The target is an element excision factor XisI family protein from Xanthocytophaga, or possibly one domain of it. The site spans several strands and neighbouring loops, mixing hydrophobic, polar and charged side chains. All structures and outcomes here come from computation, with nothing measured.

Target sequence: MATLEKEKKGVKSKLEAKQKTIKEVLTSYTKGGYGNTKDLKNVAVFDDERSRYLVMVQGLDKEGQRINDIFCHVEILTDGIILIMENNSDEEITEDLVKKGIKREEITNTNLLFYS

Starting design, an 88-residue minibinder: MSRRIRRLAEEFFERHIAPELEDYFSSGSEFARVIDPNEVVAEIFKQFLEYLEEYSPEEAEEILEDSYLRMQLRVKFKHRYEEFVRSQ

In silico complex, binder last:
């Protein structure tokens, strides 16, 4: 009983650390703007329960068109692997996560499941 | 994005990227299909900018100065790459 509870607490603590790191990195992508316009911004959308983390671009472009696009989309899989589901940005998400202490082997960019 | 940049991107993909991809998939095995699409798109975008710096420098400068425009281009090249892969 105590050994199983200790293992569960250790797994949950490791998950929470990954979630925190992902949110820190993605939040850093929301601190800038898009040139001289105040009408576009990056907006974070975080779901810890499902381990799904998005940054969206929202607002109006230079032509006044309504924008609601994915900047990036990151998930933590059930085995603890971080999947970069989508990256439409100039940011090096893998490297930013590694700089914050995530092991490179725990990050994947492959979309084999989406192409097979 | 402007109609001119959109047209330049579409023409670039059709004339310069699609033939290279056809050669790559023709010469490769199923291993060619496991390449990270984000890396492919990043390479396509890099080659597009290099092309524009030589042949359409005003548009290259516009792209370099506008991070949302760069994102739009990455999405466009991603969609074209995905269409190409599905057609193989």
């Amino acid at each position: 009983m105590a050994t199983l509870e200790k293992e569960k607490k250790g797994v949950k603590s490791k998950l929470e650390a990954k979630q925190k790191t992902i949110k820190e990195v993605l939040t850093s992508y929301t601190k800038g703007g898009y040139g001289n316009t105040k009408d576009l911004k990056n907006v974070a959308v975080f779901d810890d329960e499902r381990s799904r983390y998005l940054v969206m671009v929202q607002g109006l472009d230079k032509e006044g068109q309504r924008i609601n696009d994915i900047f990036c989309h990151v998930e933590i899989l059930t085995d603890g692997i971080i999947l970069i589901m989508e990256n439409n940005s100039d940011e090096e998400i893998t490297e930013d996560l590694v700089k914050k202490g995530i092991k490179r082997e725990e990050i994947t960019n492959t979309n084999l499941l989406f192409y097979s | 994005m402007s109609r001119r940049i959109r047209r330049l991107a579409e023409e670039f993909f059709e004339r310069h990227i699609a033939p290279e991809l056809e050669d790559y998939f023709s010469s490769g095995s199923e291993f060619a299909r496991v390449i990270d699409p984000n890396e492919v798109v990043a390479e396509i975008f890099k080659q597009f900018l290099e092309y524009l710096e030589e042949y359409s420098p005003e548009e290259a400068e516009e792209i370099l100065e506008d991070s949302y425009l760069r994102m739009q281009l990455r999405v466009k090249f991603k969609h074209r790459y995905e269409e190409f892969v599905r057609s193989q």

Each variant swaps binder residues in the best design so far, called the template, and is compared with it.

Is R74Q with E82F harmful or helpful? Harmful, the prediction suggests. The binder's Arg74, on helix 4, forms a salt bridge with target Asp90, while its Glu82 only grazes target Tyr115. The variant has no reliable placement. Neutral glutamine cannot preserve the bridge, a plausible cause, though the swaps are not separated.

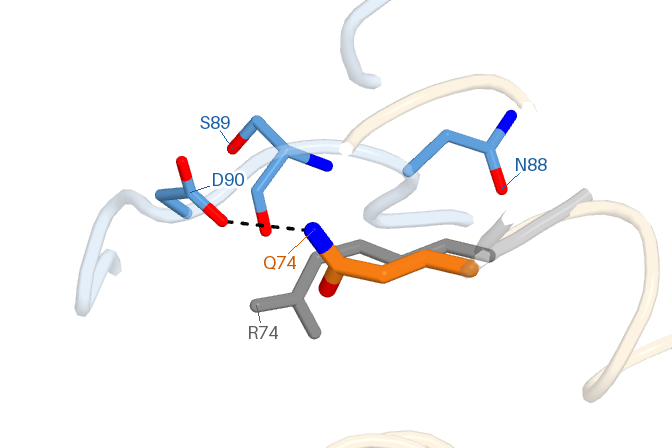
R74Q beside target Asn88, Ser89 and Asp90, with the old side chain gray, the new one orange and target residues blue. Only one of the repeated predictions is pictured each time, with dashes for its possible hydrogen bonds; a bond that most other predictions lack is treated as absent in the text.

Tighter or looser binding after P37M and K78Q? Looser, as modelled. Binder Pro37, on helix 2, rests against target Asn111, and binder Lys78, on helix 4, pairs with target Glu86 and hydrogen-bonds to Asn88. No dependable pose emerges. Losing either proline's rigidity or lysine's charge could be responsible.

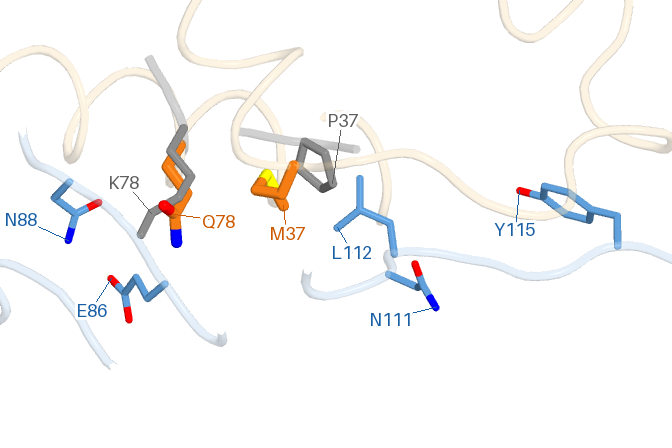
P37M and K78Q near target Glu86, Asn88 and Asn111.

How would you characterise the impact of D36A with E82R on the bound state? It is predicted to be stabilised. In a binder loop, Ala36 packs against target Asn109 as aspartate did. The new Arg82 forms a salt bridge with target Glu86, and binder Arg74 gains packing against target Asn88 and Asp90. Shedding two acids and adding a base may suit this acidic surface, though neither swap can be credited alone. This becomes the template.

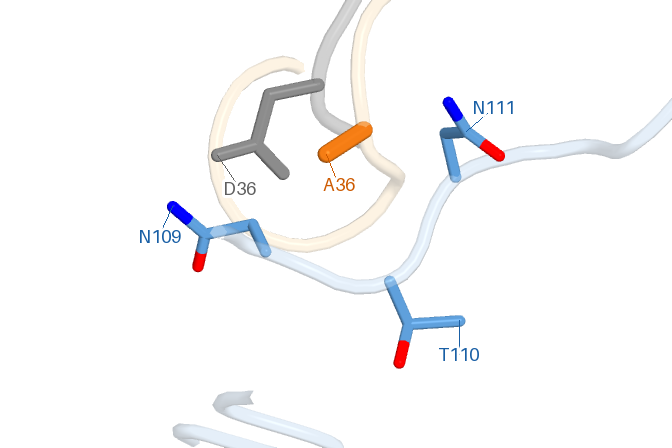
D36A beside target Asn109, Thr110 and Asn111.

Do N38R and M71H harm or help? They are predicted to harm greatly. Binder Asn38, on helix 2, lies against target Glu86 and hydrogen-bonds to the backbone of Asn87. Binder Met71, on helix 4, touches target Val57, Asp69, Phe71 and Asn88. The variant cannot be placed with confidence. Arginine may be too long for the first spot, or histidine too polar for the second.

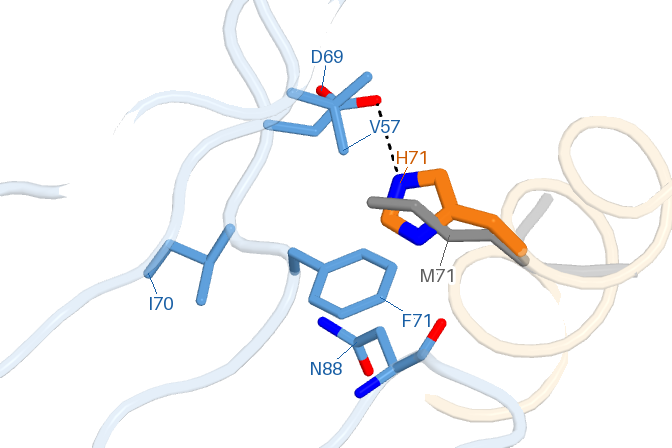
M71H among target Val57, Asp69, Phe71 and Asn88.

Tighter or looser after R70K? Much looser, by prediction. On helix 4, lysine keeps arginine's salt bridge to target Asp90 but loses its packing there. The pose shifts, and binder Arg74 also stops packing against Asp90. Charge alone seems insufficient, perhaps because arginine's broad, flat tip helps seat the helix.

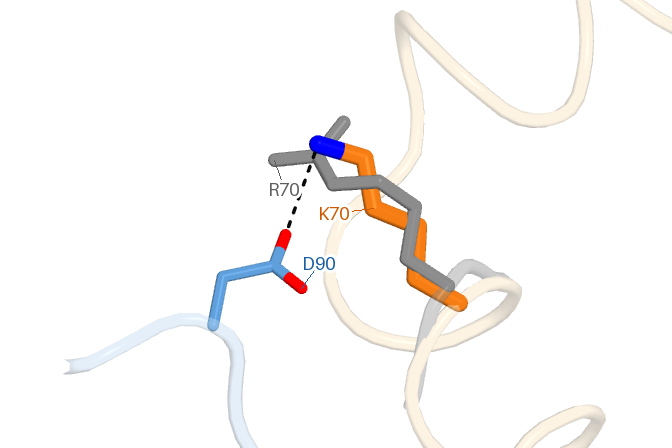
R70K beside target Asp90.

What do Y68L and R74I do to the bound state? They strongly destabilise it in the model. Binder Tyr68, on helix 4, contacts target Tyr34, Leu40, Val57 and Ile67 and hydrogen-bonds to Asp69, whereas leucine reaches only the first two. Ile74 retains arginine's packing but cannot pair with target Asp90. Binder Lys78 gains a hydrogen bond, while binder Asp66 loses its bridge to target Lys62. Several losses coincide, so the cause is uncertain.

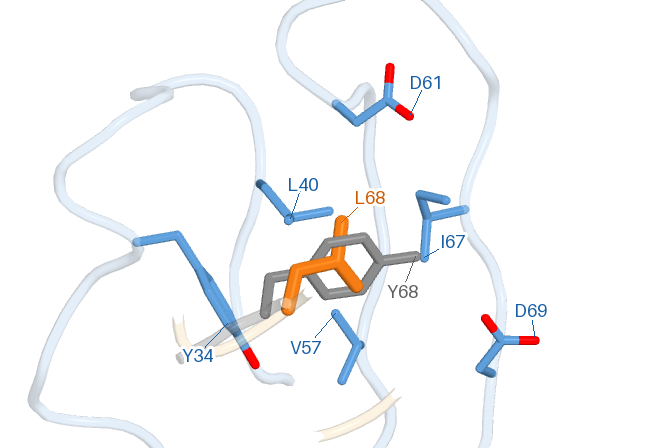
Y68L among target Tyr34, Leu40, Val57, Ile67 and Asp69.

Is S67D with R74S harmful or helpful? Harmful, according to the calculation. Binder Ser67, on helix 4, hardly meets the target. Aspartate there packs against target Tyr34 but brings a negative charge near Asp90, while Ser74 keeps none of arginine's contacts steadily. Repulsion and the missing bridge may both contribute.

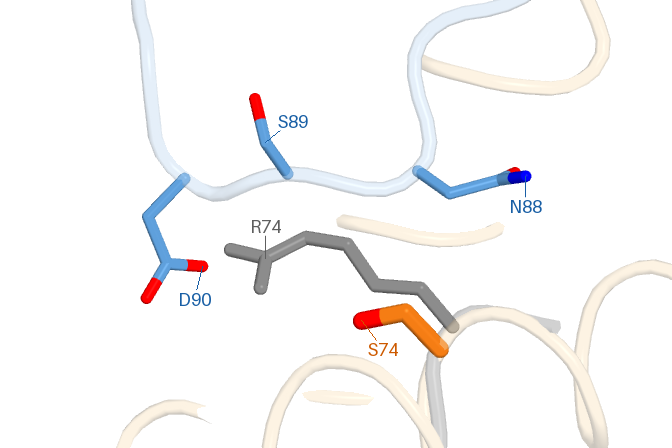
R74S near target Asn88, Ser89 and Asp90.

Tighter or looser with E39L and R74M? Far looser, the model says. Position 39, on helix 2, only brushes target Asn109 either way. Met74 still lies against target Asn88 but loses Ser89 and Asp90. That points tentatively to position 74, where methionine offers length without charge.

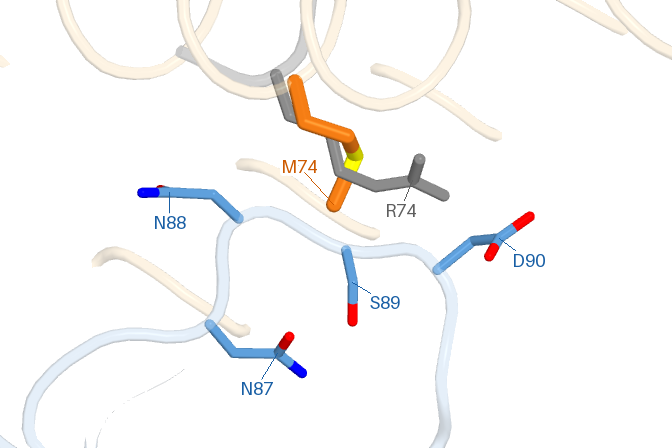
R74M beside target Asn88, Ser89 and Asp90.

How does the bound state respond to R74F and Y81D? It is expected to be greatly destabilised, and no trustworthy pose is found. Phenylalanine cannot replace the bridge to target Asp90. Binder Tyr81, on helix 4, only skims target Leu112, but aspartate there adds negative charge facing an acidic partner, so either swap may matter.

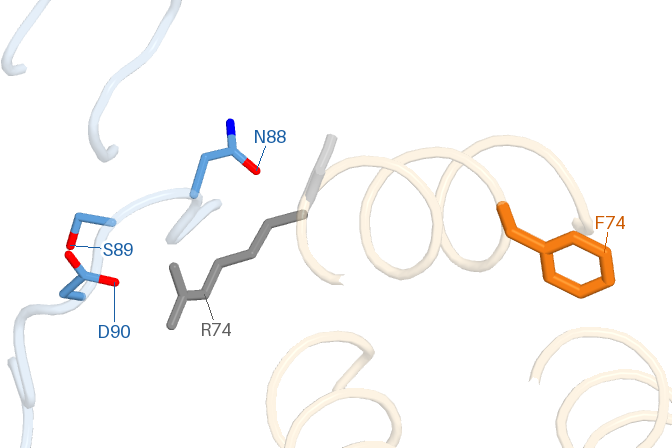
R74F, laid onto the template's pose, near target Asn88, Ser89 and Asp90.

Is R70N harmful or helpful? Very harmful, as computed. Short, neutral asparagine scarcely reaches target Asp90, and binder Arg74 loses its own bridge to that residue. The two arginines appear to support each other.

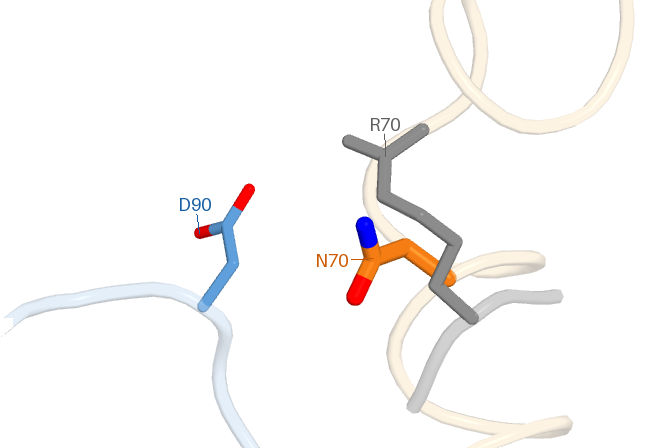
R70N near target Asp90.

Tighter or looser binding after K78R? Tighter, by prediction. Arginine keeps lysine's salt bridge to target Glu86 and hydrogen bond to Asn88, and adds packing against Glu86 and a hydrogen bond to the backbone of Asn87. Its extra donors probably let it serve several partners at once. Although binder Arg74 loses touch with target Ser89, this becomes the template.

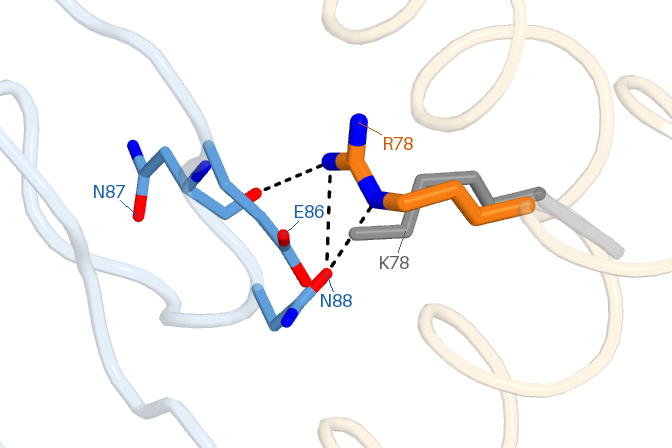
K78R beside target Glu86, Asn87 and Asn88.

How would you characterise the impact of R74Y on the bound state? The modelled complex is destabilised. Tyrosine packs against target Asn88 and Ser89 and hydrogen-bonds to Asp90, but a neutral hydroxyl seems an incomplete substitute for arginine's salt bridge.

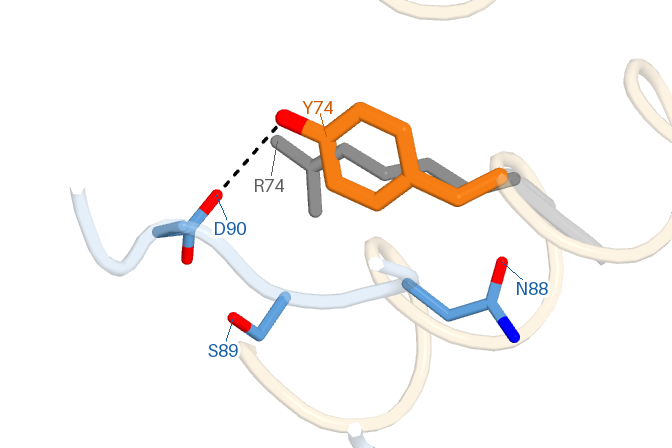
R74Y beside target Asn88, Ser89 and Asp90.

Is Y68N harmful or helpful? Helpful, the prediction indicates. Asparagine keeps only target Tyr34 and Leu40 from tyrosine's contacts, but the backbone of binder Met1 gains hydrogen bonds to target Asp61, Glu63 and Gln65. Removing the ring may let the binder settle differently, though the local contacts do not explain the gain. Leucine kept the same two partners, which suggests that the earlier Y68L variant suffered mainly from R74I. Y68N joins the template.

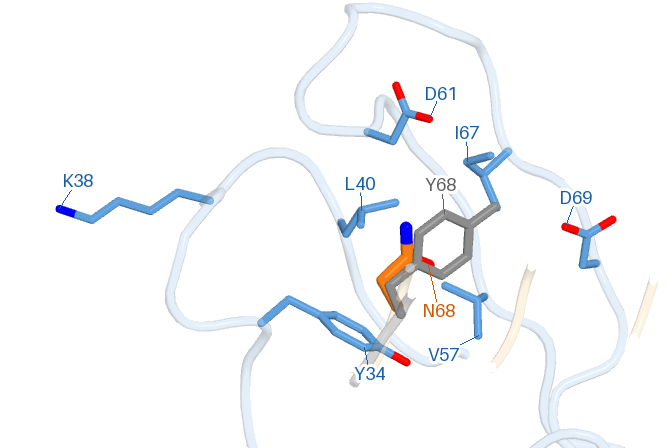
Y68N among target Tyr34, Leu40, Val57, Ile67 and Asp69.

Tighter or looser after M71I and Y81L? Tighter, as modelled. Binder Ile71 keeps target Phe71 and Asn88, trading Val57 and Asp69 for Tyr34. Position 81 has no steady contact before or after. Binder Ile35 gains a backbone-to-backbone hydrogen bond with target Leu112, and binder Pro37 gains packing against target Thr110 and Asn111. A compact hydrophobe at 71 may allow a closer fit, although the swaps are not separated. Both enter the template.

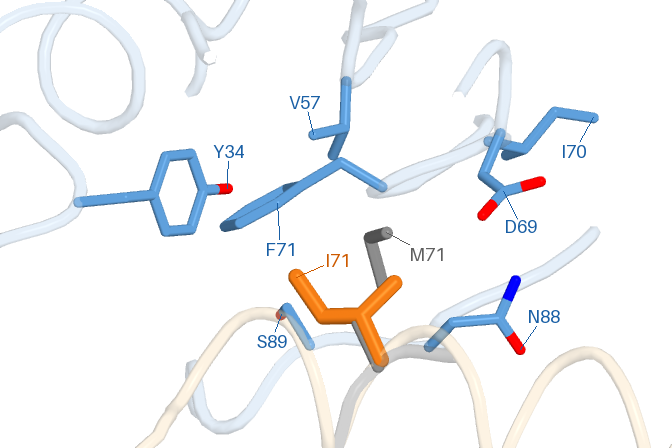
M71I among target Tyr34, Val57, Asp69, Phe71 and Asn88.

What becomes of the bound state with R70E and R74T? It is predicted to be severely destabilised, with no credible pose. Both arginines bridge to target Asp90 in the template. Threonine cannot do so, and glutamate would be expected to repel it.

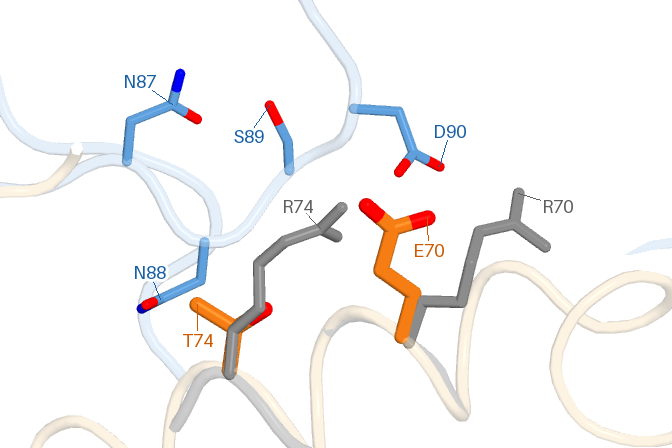
R74T and R70E, laid onto the template's pose, near target Asn88, Ser89 and Asp90.

Is R74A harmful or helpful? Very harmful, the calculation suggests. Arg74 packs against target Asn88, hydrogen-bonds to its backbone and pairs with Asp90. With only a methyl group left, the binder has no convincing placement. This lone swap supports the idea that losing Arg74 hurt the paired variants too.

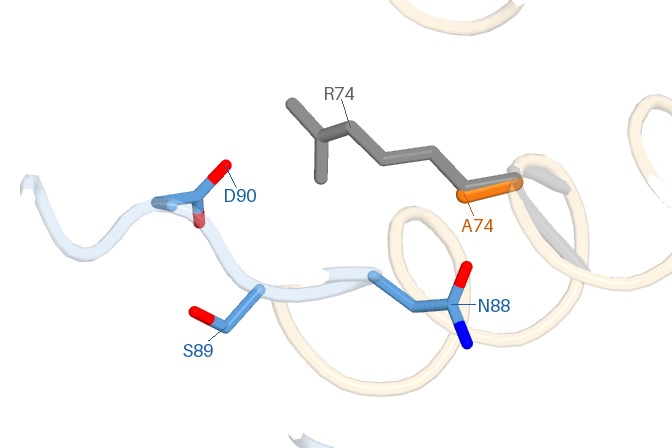
R74A, laid onto the template's pose, near target Asn88, Ser89 and Asp90.

Tighter or looser after I71F? Neither, really, in the prediction. The ring keeps target Phe71 and Asn88 and gains Val57, Asp69 and Ile70, but gives up Tyr34. Binder Val34 and Ile35 gain packing, while binder Pro37 loses target Asn111 and Arg74 loses its hydrogen bond to the target backbone. Gains and losses seem to cancel, and the template keeps isoleucine.

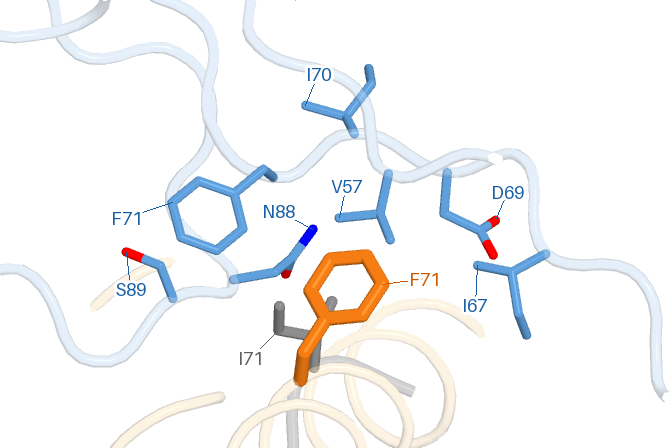
I71F among target Val57, Asp69, Ile70, Phe71 and Asn88.

The best design carries D36A, Y68N, M71I, K78R, Y81L and E82R. It is predicted to bind far better than the start, with a confidently modelled interface.

Final sequence: MSRRIRRLAEEFFERHIAPELEDYFSSGSEFARVIAPNEVVAEIFKQFLEYLEEYSPEEAEEILEDSNLRIQLRVKFRHRLREFVRSQ

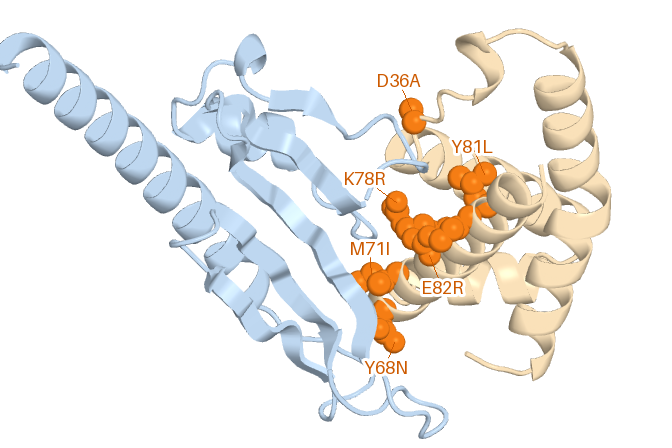
The final complex, with the target pale blue, the binder pale orange and side chains that differ from the start as orange spheres.

For this target, the predictions favor three arginines along the binder's helix 4: Arg70 and Arg74 at target Asp90, and Arg78 at target Glu86, Asn87 and Asn88. Lysine does less well at both 70 and 78. Binder position 71 suits a hydrophobe against target Phe71, with isoleucine and phenylalanine about equal, while 68 does better with small, polar asparagine than with tyrosine. Binder Ile35, Pro37, Asn38 and Glu39 hold the target's Asn109 to Leu112 stretch, and Met1 and Asp66 engage the loop around target Lys62, though their individual importance is untested. The predictions argue most strongly against replacing Arg70 or Arg74, and more tentatively against placing acids near target Asp90.